# Designing a minibinder against an anti-sigma F factor antagonist

An arginine on a helix of the target, the anti-sigma F factor antagonist from Clostridia, stood out in the starting complex, where it met both hydrophobic and acidic side chains of an 83-residue minibinder.

Target sequence: MAYGEKYLPVNLFGGVFILQVFFSQEGPVLIARIKGEVDLSTAERLRQELEASLDHARAHLLYLDLEGVSFMDSSGLGVILGRYRRLSQKGGKVVICRPQPQVRRLLDLSGLSKIIDIVGEEPEEYLQKGGRG

Starting binder sequence: MFEDALDYLLDLFKENSDNKKKANEILRKLGDVIEKEFKKEDPEKVKEETLKRIEKKIKDPQLASILKLFVKDLYEDIKREKQ

In silico complex, binder last:
Amino acid sequence: MAYGEKYLPVNLFGGVFILQVFFSQEGPVLIARIKGEVDLSTAERLRQELEASLDHARAHLLYLDLEGVSFMDSSGLGVILGRYRRLSQKGGKVVICRPQPQVRRLLDLSGLSKIIDIVGEEPEEYLQKGGRG
Amino acid sequence: MFEDALDYLLDLFKENSDNKKKANEILRKLGDVIEKEFKKEDPEKVKEETLKRIEKKIKDPQLASILKLFVKDLYEDIKREKQ
Repeated sequence: MAYGEKYLPVNLFGGVFILQVFFSQEGPVLIARIKGEVDLSTAERLRQELEASLDHARAHLLYLDLEGVSFMDSSGLGVILGRYRRLSQKGGKVVICRPQPQVRRLLDLSGLSKIIDIVGEEPEEYLQKGGRG
Repeated sequence: MFEDALDYLLDLFKENSDNKKKANEILRKLGDVIEKEFKKEDPEKVKEETLKRIEKKIKDPQLASILKLFVKDLYEDIKREKQ
């Protein structure tokens, strides 16, 4: 909450929030808490929000808290990989926090876990354990 | 050069995850090579040719999928920067 709350446009089709993203910043680390489903209909909006918040915060360390993500497909993997690529070019890092079992399986099966750190802690808890790097 | 980087990534992905730092370095270098090609030629053509090379070279479907997403993300970034 320190950075401020962000919300994504509501899909008025049925009046249900499909995807919400909440940002906070802890020093050089931008924390993004994602709620909902990440698929073809939401992935581009997620990408745009992550891009804008990283630029605004001038942050090169991104912690993605996926505890609230109930579903993810290859489009979500693409968003994560794209942010990894961009941050790595700047000497930065992406850490994935608290993926639900089904999302963790996708990350493992895709091989993304071979290039991006996945941890079980809350972002702030991981950061306090010296997880910045 | 491109084909050699793909071979290297393929070998690393068949190994365990303790080579994360090396895989990341190679992906960064691969991205640099592809980005230079995007700037030299029609980005749409480079994207299509690069995707075809990945399909032909990389038989591991998971690695192929990640690499194709990687190339598409690079293409979209280049398109946005050129606008």

That arginine was Arg85. Binder helices 2 and 4 lay against its helix and against a second stretch of the target, from Leu109 to Asp117. Each trial edited the template, meaning the best design so far, and was compared with it. All structures and effects described here were predicted by a model, and none was tested in the laboratory.

## Trial 1: Leu27→Lys and Leu69→Phe

Binder Leu27, on helix 2, rested against target Tyr84 and Ile115, while Leu69, on helix 4, covered target Gly78. With lysine and phenylalanine in their places, computed binding went down sharply. The model could no longer place the binder reliably. A charge in a hydrophobic contact or an oversized ring could each have been responsible.

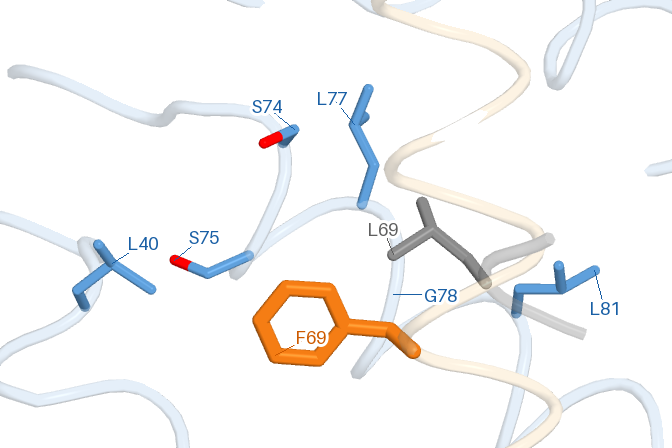
Leu69→Phe, with the old side chain in gray, the new one in orange and target residues, including Leu77, Gly78 and Leu81, in blue. Each close-up shows one of several predicted models, with close polar atoms joined by dashes; a bond that most other predictions lack is treated as absent in the text.

## Trial 2: Asp73→Thr

Asp73, on binder helix 4, sat against target Gly82 and formed salt bridges with Arg83 and Arg85. Threonine made the design far more likely to bind, by the model, and entered the template. It only grazed target Gly78, Leu81 and Gly82, but Arg85 gained hydrogen bonds to the backbone of binder Arg28 and Gly31. Removing the carboxylate may have freed that arginine to engage helix 2.

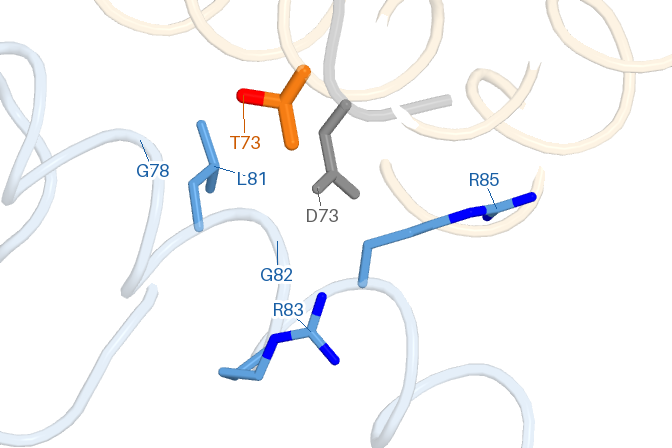
Asp73→Thr beside target Gly78, Leu81, Gly82, Arg83 and Arg85.

## Trial 3: Phe70→Gln

The ring of binder Phe70, on helix 4, lay against target Leu81 and Arg85. Its replacement by glutamine was predicted to be very harmful. Gln70 scarcely reached either residue, suggesting that this patch needed a broad nonpolar surface.

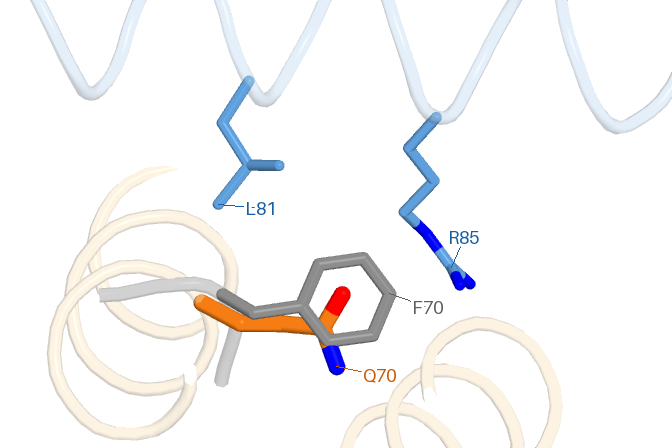
Phe70→Gln with target Leu81 and Arg85.

## Trial 4: Asn24→Met and Asp77→Ser

Binder Asn24, on helix 2, hydrogen-bonded to target Tyr84, and Asp77, on helix 4, paired with target Arg86. Computed binding went down steeply after the two edits. Met24 touched target Tyr84 and Ser88 without the hydrogen bond, and Ser77 found no lasting partner. Either lost polar interaction could have mattered.

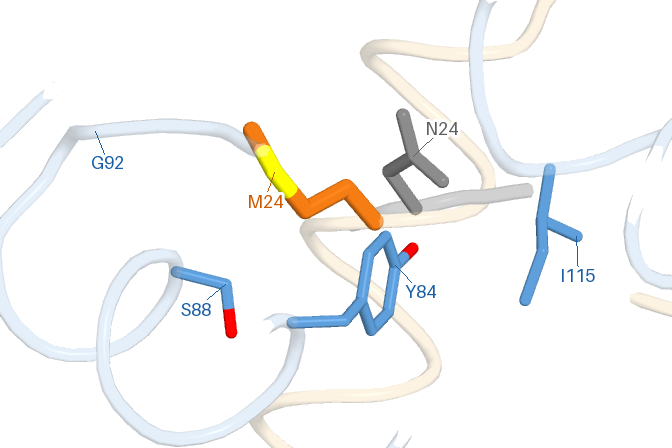
Asn24→Met near target Tyr84, Ser88 and Ile115.

## Trial 5: Phe13→Leu and Arg80→Gln

Binder Phe13, on helix 1, touched target Lys114 and hydrogen-bonded to it through the backbone. Arg80, on binder helix 4, paired with target Glu44 but lay close to the like-charged Arg47. Together the edits were predicted to be helpful, and both were carried forward. Leu13 had no stable target contact and Gln80 only brushed Arg47, while binder Ile66 gained a backbone hydrogen bond with target Ser110 and contact with Gly111. Better seating there may have contributed, but neither edit was tested alone.

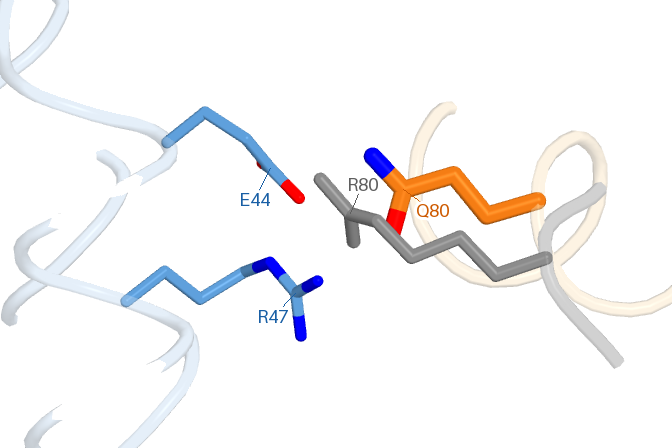
Arg80→Gln opposite target Glu44 and Arg47.

## Trial 6: Asp32→Lys

In the template, Asp32 on helix 2 formed a salt bridge with target Arg85. Reversing its charge left the design much less likely to bind, by the model. Lys32 made no persistent contact, and Arg85 lost its hydrogen bonds to the helix 2 backbone. The aspartate had probably helped to hold the arginine.

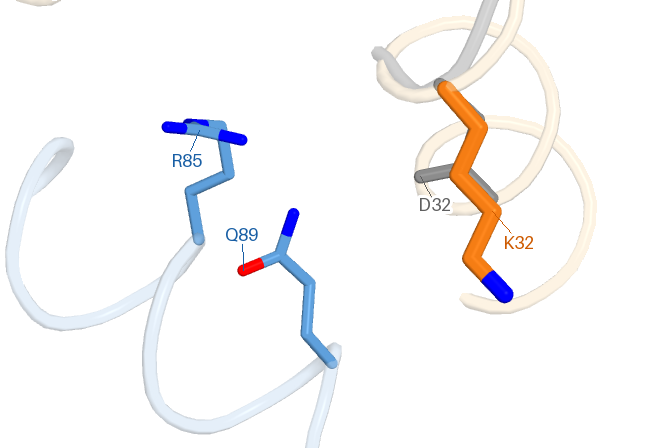
Asp32→Lys near target Arg85 and Gln89.

## Trial 7: Glu35→Lys and Asp60→Gly

Binder Glu35, on helix 2, bridged target Arg85 and Arg86, and Asp60, in a binder loop, paired with target Lys114. Replacing both acids was predicted to be severely harmful. No dependable arrangement of the complex emerged, plausibly because the binder now matched the positively charged site poorly.

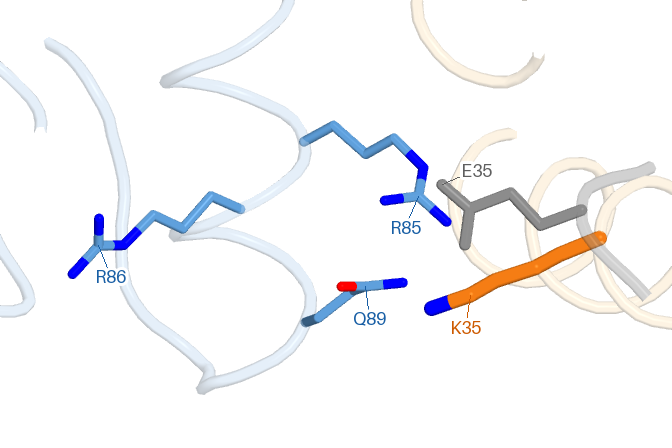
Glu35→Lys with target Arg85, Arg86 and Gln89.

## Trial 8: Glu35→Trp

Binder Glu35, the partner of target Arg85 and Arg86, was next changed alone, to tryptophan. Computed binding went down by a wide margin. The ring leaned on Arg85, but the salt bridges disappeared, as did that arginine's bonds to the binder backbone. Packing apparently could not substitute for charge here.

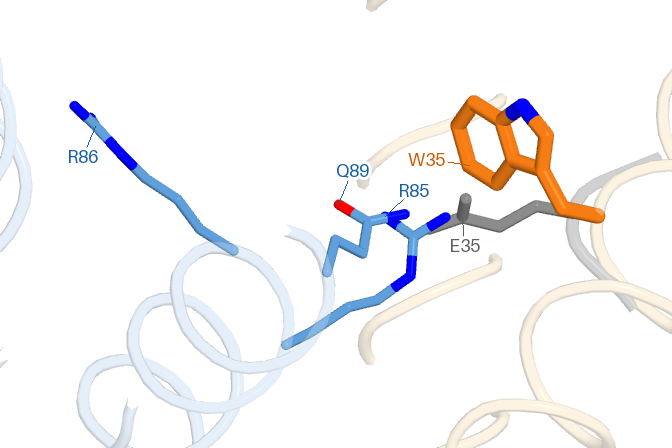
Glu35→Trp beside target Arg85, Arg86 and Gln89.

## Trial 9: Leu63→Lys and Leu69→His

On binder helix 4, Leu63 contacted target Lys114, and Leu69 contacted target Leu77 and Leu81. By the model, the edited design was far less likely to bind. The binder shifted, with Lys63 skimming target Leu109 and Ser110 and His69 hydrogen-bonding to target Ser74. Helix 2 lost contacts with target Tyr84, Ser113 and Ile115. One or both leucines may have kept the binder in register.

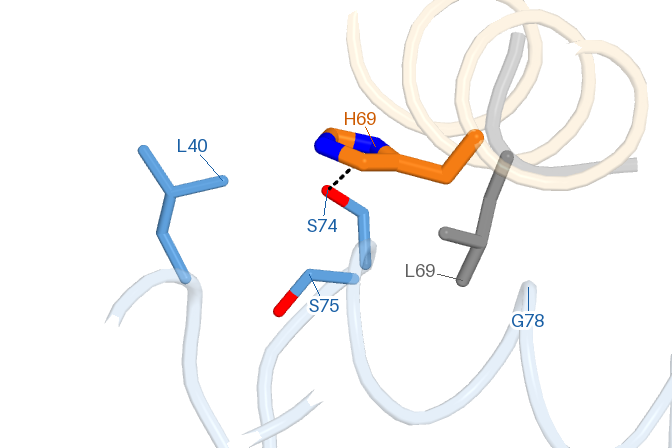
Leu69→His near target Leu40, Ser74, Ser75 and Gly78, with the old binder laid onto the new pose.

## Trial 10: Arg28→Met and Glu35→Asp

The backbone of binder Arg28, on helix 2, hydrogen-bonded to target Arg85, and Glu35 reached both target Arg85 and Arg86. This pair of edits was predicted to be strongly harmful. Met28 settled against target Tyr84, Arg85 and Ser88, while Asp35 paired only with Arg85. The shorter acid may have lacked reach, although the methionine could also have contributed.

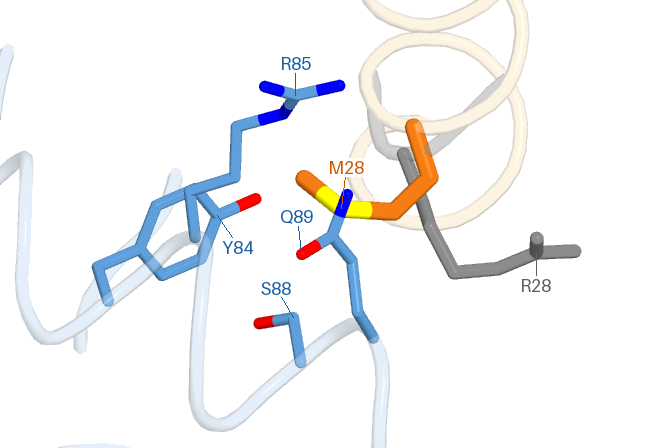
Arg28→Met among target Tyr84, Arg85, Ser88 and Gln89.

## Trial 11: Lys20→Trp and Leu63→Ala

Binder Lys20, on helix 2, lay along target Lys114 and Ile115, bonded to the Ser113 backbone and paired with Asp117. Binder Leu63 also touched Lys114. With tryptophan and alanine substituted, computed binding went down greatly, and the binder's placement became uncertain. Tryptophan could not have supplied the salt bridge, and alanine offered less surface, but their effects were not separated.

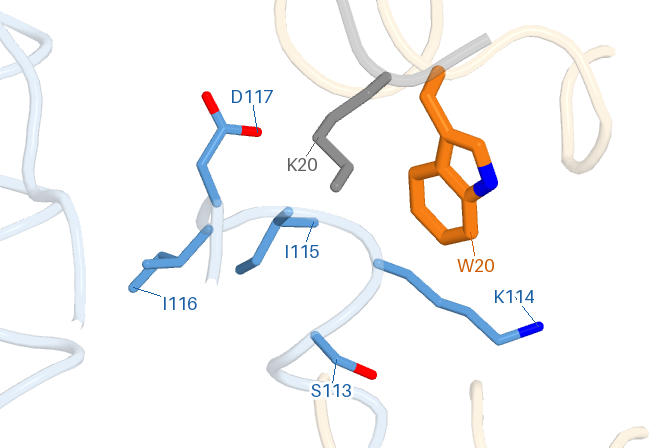
Lys20→Trp alongside target Ser113 through Asp117.

## Trial 12: Gly31→Asp

Gly31, on binder helix 2, hydrogen-bonded to target Arg85 through its backbone. An aspartate there was predicted to be harmful. Asp31 formed a salt bridge with Arg85 and a hydrogen bond with target Gln89, but Arg85 lost its links to the helix 2 backbone and to binder Asp32. The added acid seemed to displace a better arrangement.

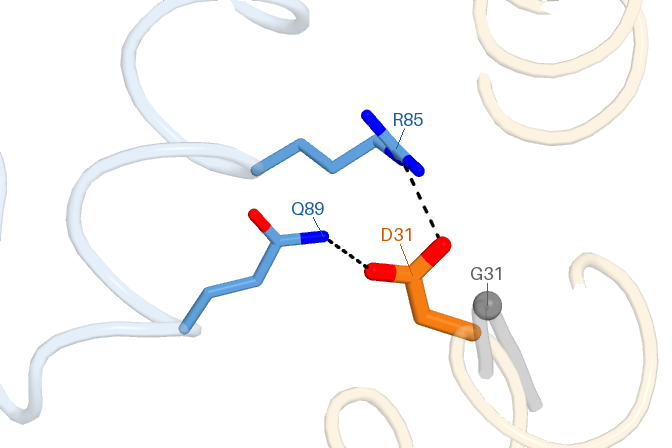
Gly31→Asp facing target Arg85 and Gln89.

## Trial 13: Asp32→Tyr

Tyrosine replaced binder Asp32, a salt-bridge partner of target Arg85. The design became much less likely to bind, by the model. Tyr32 did not engage the target steadily, and other contacts were unchanged. As with lysine at this position, the missing salt bridge was the likely cause.

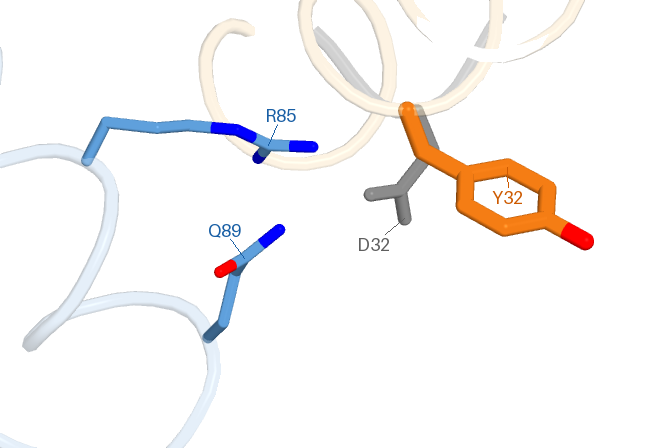
Asp32→Tyr with target Arg85 and Gln89.

## Trial 14: Leu69→Trp and Leu74→Val

On binder helix 4, Leu69 rested on target Leu77 and Leu81, and Leu74 on target Arg85. Enlarging the first and shortening the second sent computed binding far down. Trp69 lay instead against target Leu40, Ser74 and Ser75. Val74 still touched Arg85, which nevertheless lost its bonds to the helix 2 backbone. Either change in size might have disturbed the fit.

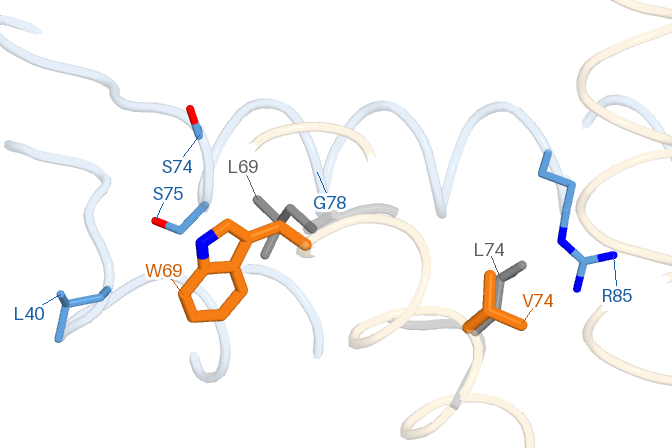
Leu69→Trp and Leu74→Val with target Leu40, Ser74, Ser75 and Arg85, the old binder superimposed on the new pose.

## Trial 15: Gln62→Asn and Leu63→Gln

Binder Gln62, on helix 4, hydrogen-bonded to the backbone of target Asp108, and its neighbor Leu63 touched target Lys114. The combined edits were predicted to be very harmful. Asn62 met target Leu109, Gln63 had no regular contact, and binder Ile66 lost its backbone bond with target Ser110. Loss of the leucine's packing was a plausible, though unisolated, cause.

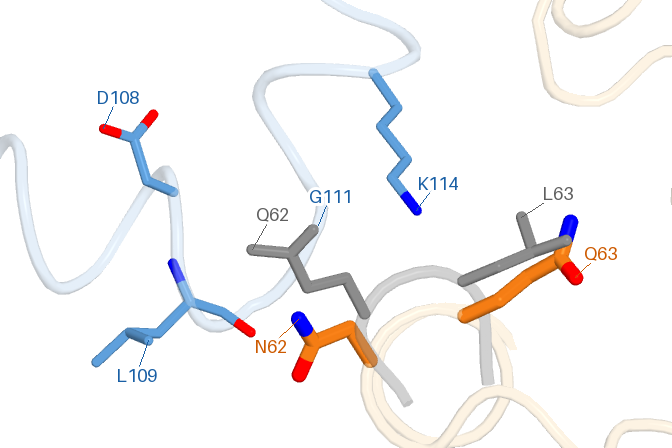
Gln62→Asn and Leu63→Gln near target Asp108, Leu109, Gly111 and Lys114.

## Trial 16: Gln62→Lys

Binder Gln62, bonded to the target Asp108 backbone, was changed alone to lysine. The edit was predicted to be harmless but brought no clear gain, so the template kept glutamine. Lys62 made only glancing contacts with target Asp108 through Gly111 and with Lys114, suggesting that the hydrogen bond was dispensable.

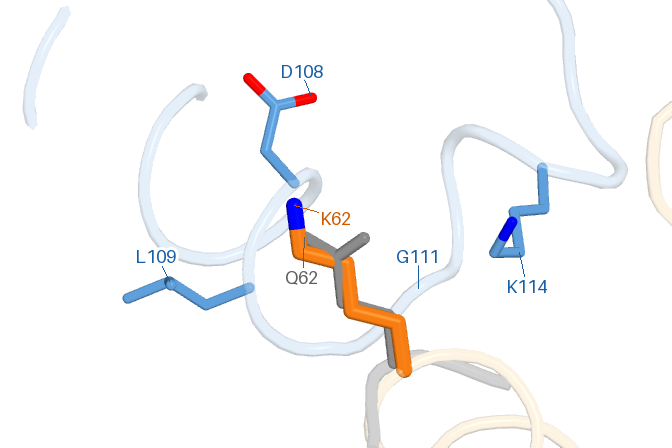
Gln62→Lys beside target Asp108, Leu109, Gly111 and Lys114.

## Trial 17: Asp32→Glu and Leu63→Phe

Binder Asp32 paired with target Arg85, and binder Leu63 lay against target Lys114. When both were enlarged, computed binding went down. Phe63 kept the Lys114 contact, whereas Glu32 hardly touched Arg85. The salt bridge may have depended on side-chain length as well as charge, though an effect of the phenylalanine could not be excluded.

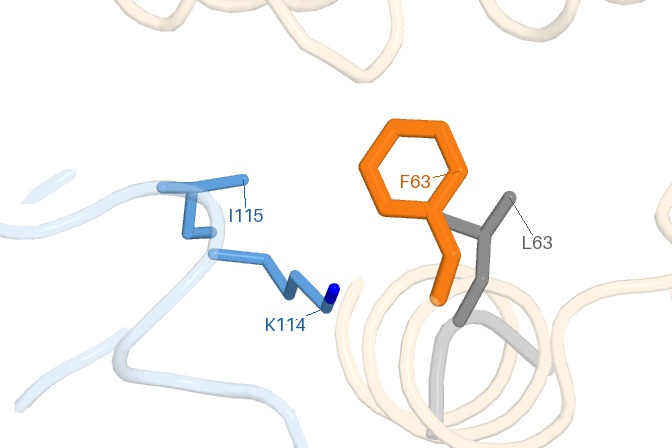
Leu63→Phe with target Lys114 and Ile115.

## Trial 18: Ile66→Val and Gln80→Arg

Binder Ile66, on helix 4, contacted target Leu81, Gly111 and Leu112 and shared a backbone hydrogen bond with Ser110. Binder Gln80 lightly touched target Arg47. The two edits made the design more likely to bind, by the model, and both were kept. Val66 retained the backbone bond and exchanged Leu81 for target Ile115. The restored Arg80 again paired with target Glu44, despite the nearby Arg47. A better fit of valine, the recovered salt bridge or both could explain the gain.

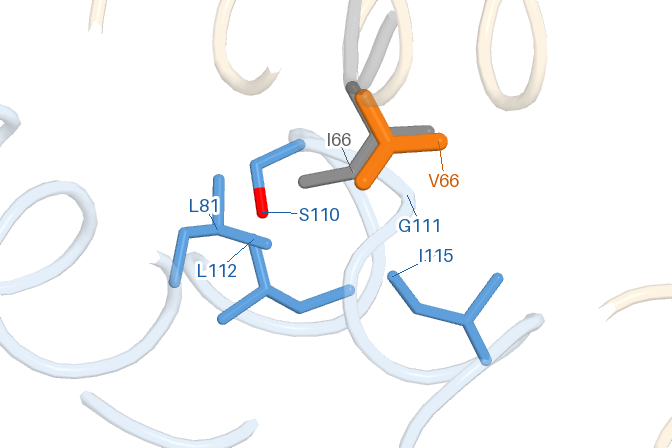
Ile66→Val among target Leu81, Ser110, Gly111, Leu112 and Ile115.

## The final design: Phe13→Leu, Ile66→Val and Asp73→Thr

The design from trial 18 was the best overall. By the model, it was far more likely to bind than the starting design, and its interface was predicted with confidence. Position 80 had returned to arginine, leaving three net edits.

Final binder sequence: MFEDALDYLLDLLKENSDNKKKANEILRKLGDVIEKEFKKEDPEKVKEETLKRIEKKIKDPQLASVLKLFVKTLYEDIKREKQ

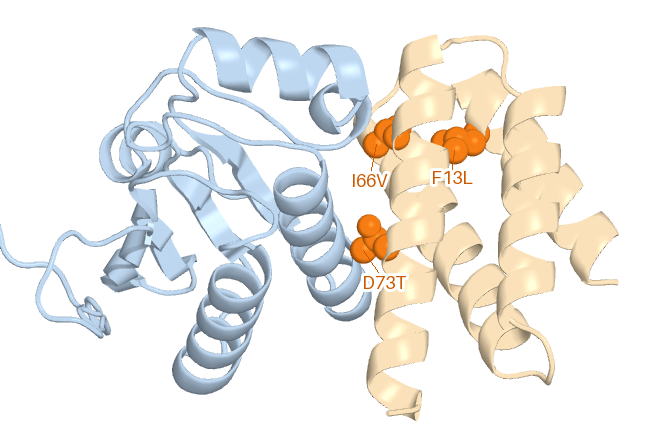
The whole final complex, with the target in pale blue, the binder in pale orange and the side chains that differ from the start as orange spheres.

## What the predictions favored against this target

The predictions favored a binder organized around target Arg85. Helix 2 offered it backbone hydrogen bonds from positions 28 and 31, with glycine preferred to aspartate at 31, plus an aspartate at 32 and a glutamate at 35 that also reached target Arg86. Helix 4 supplied an aromatic ring at 70 and a small neutral threonine at 73. Placement of charge mattered, since acids were favored at 32 and 35 but disfavored at 31 and 73.

Evidence elsewhere came mostly from paired edits and was less certain. It favored keeping binder Lys20 and Asn24 for polar contacts, acids at 60 and 77 for target Lys114 and Arg86, and leucines at 27, 63, 69 and 74 for packing. Valine at 66, against the target's Gly111 loop, was favored together with arginine at 80, and position 62 tolerated lysine.

The predictions argued against removing or resizing the acids at 32 and 35, putting polar side chains in the hydrophobic contacts, and placing rings at 69. New contacts were not enough in themselves, particularly when they came at the expense of the network around target Arg85.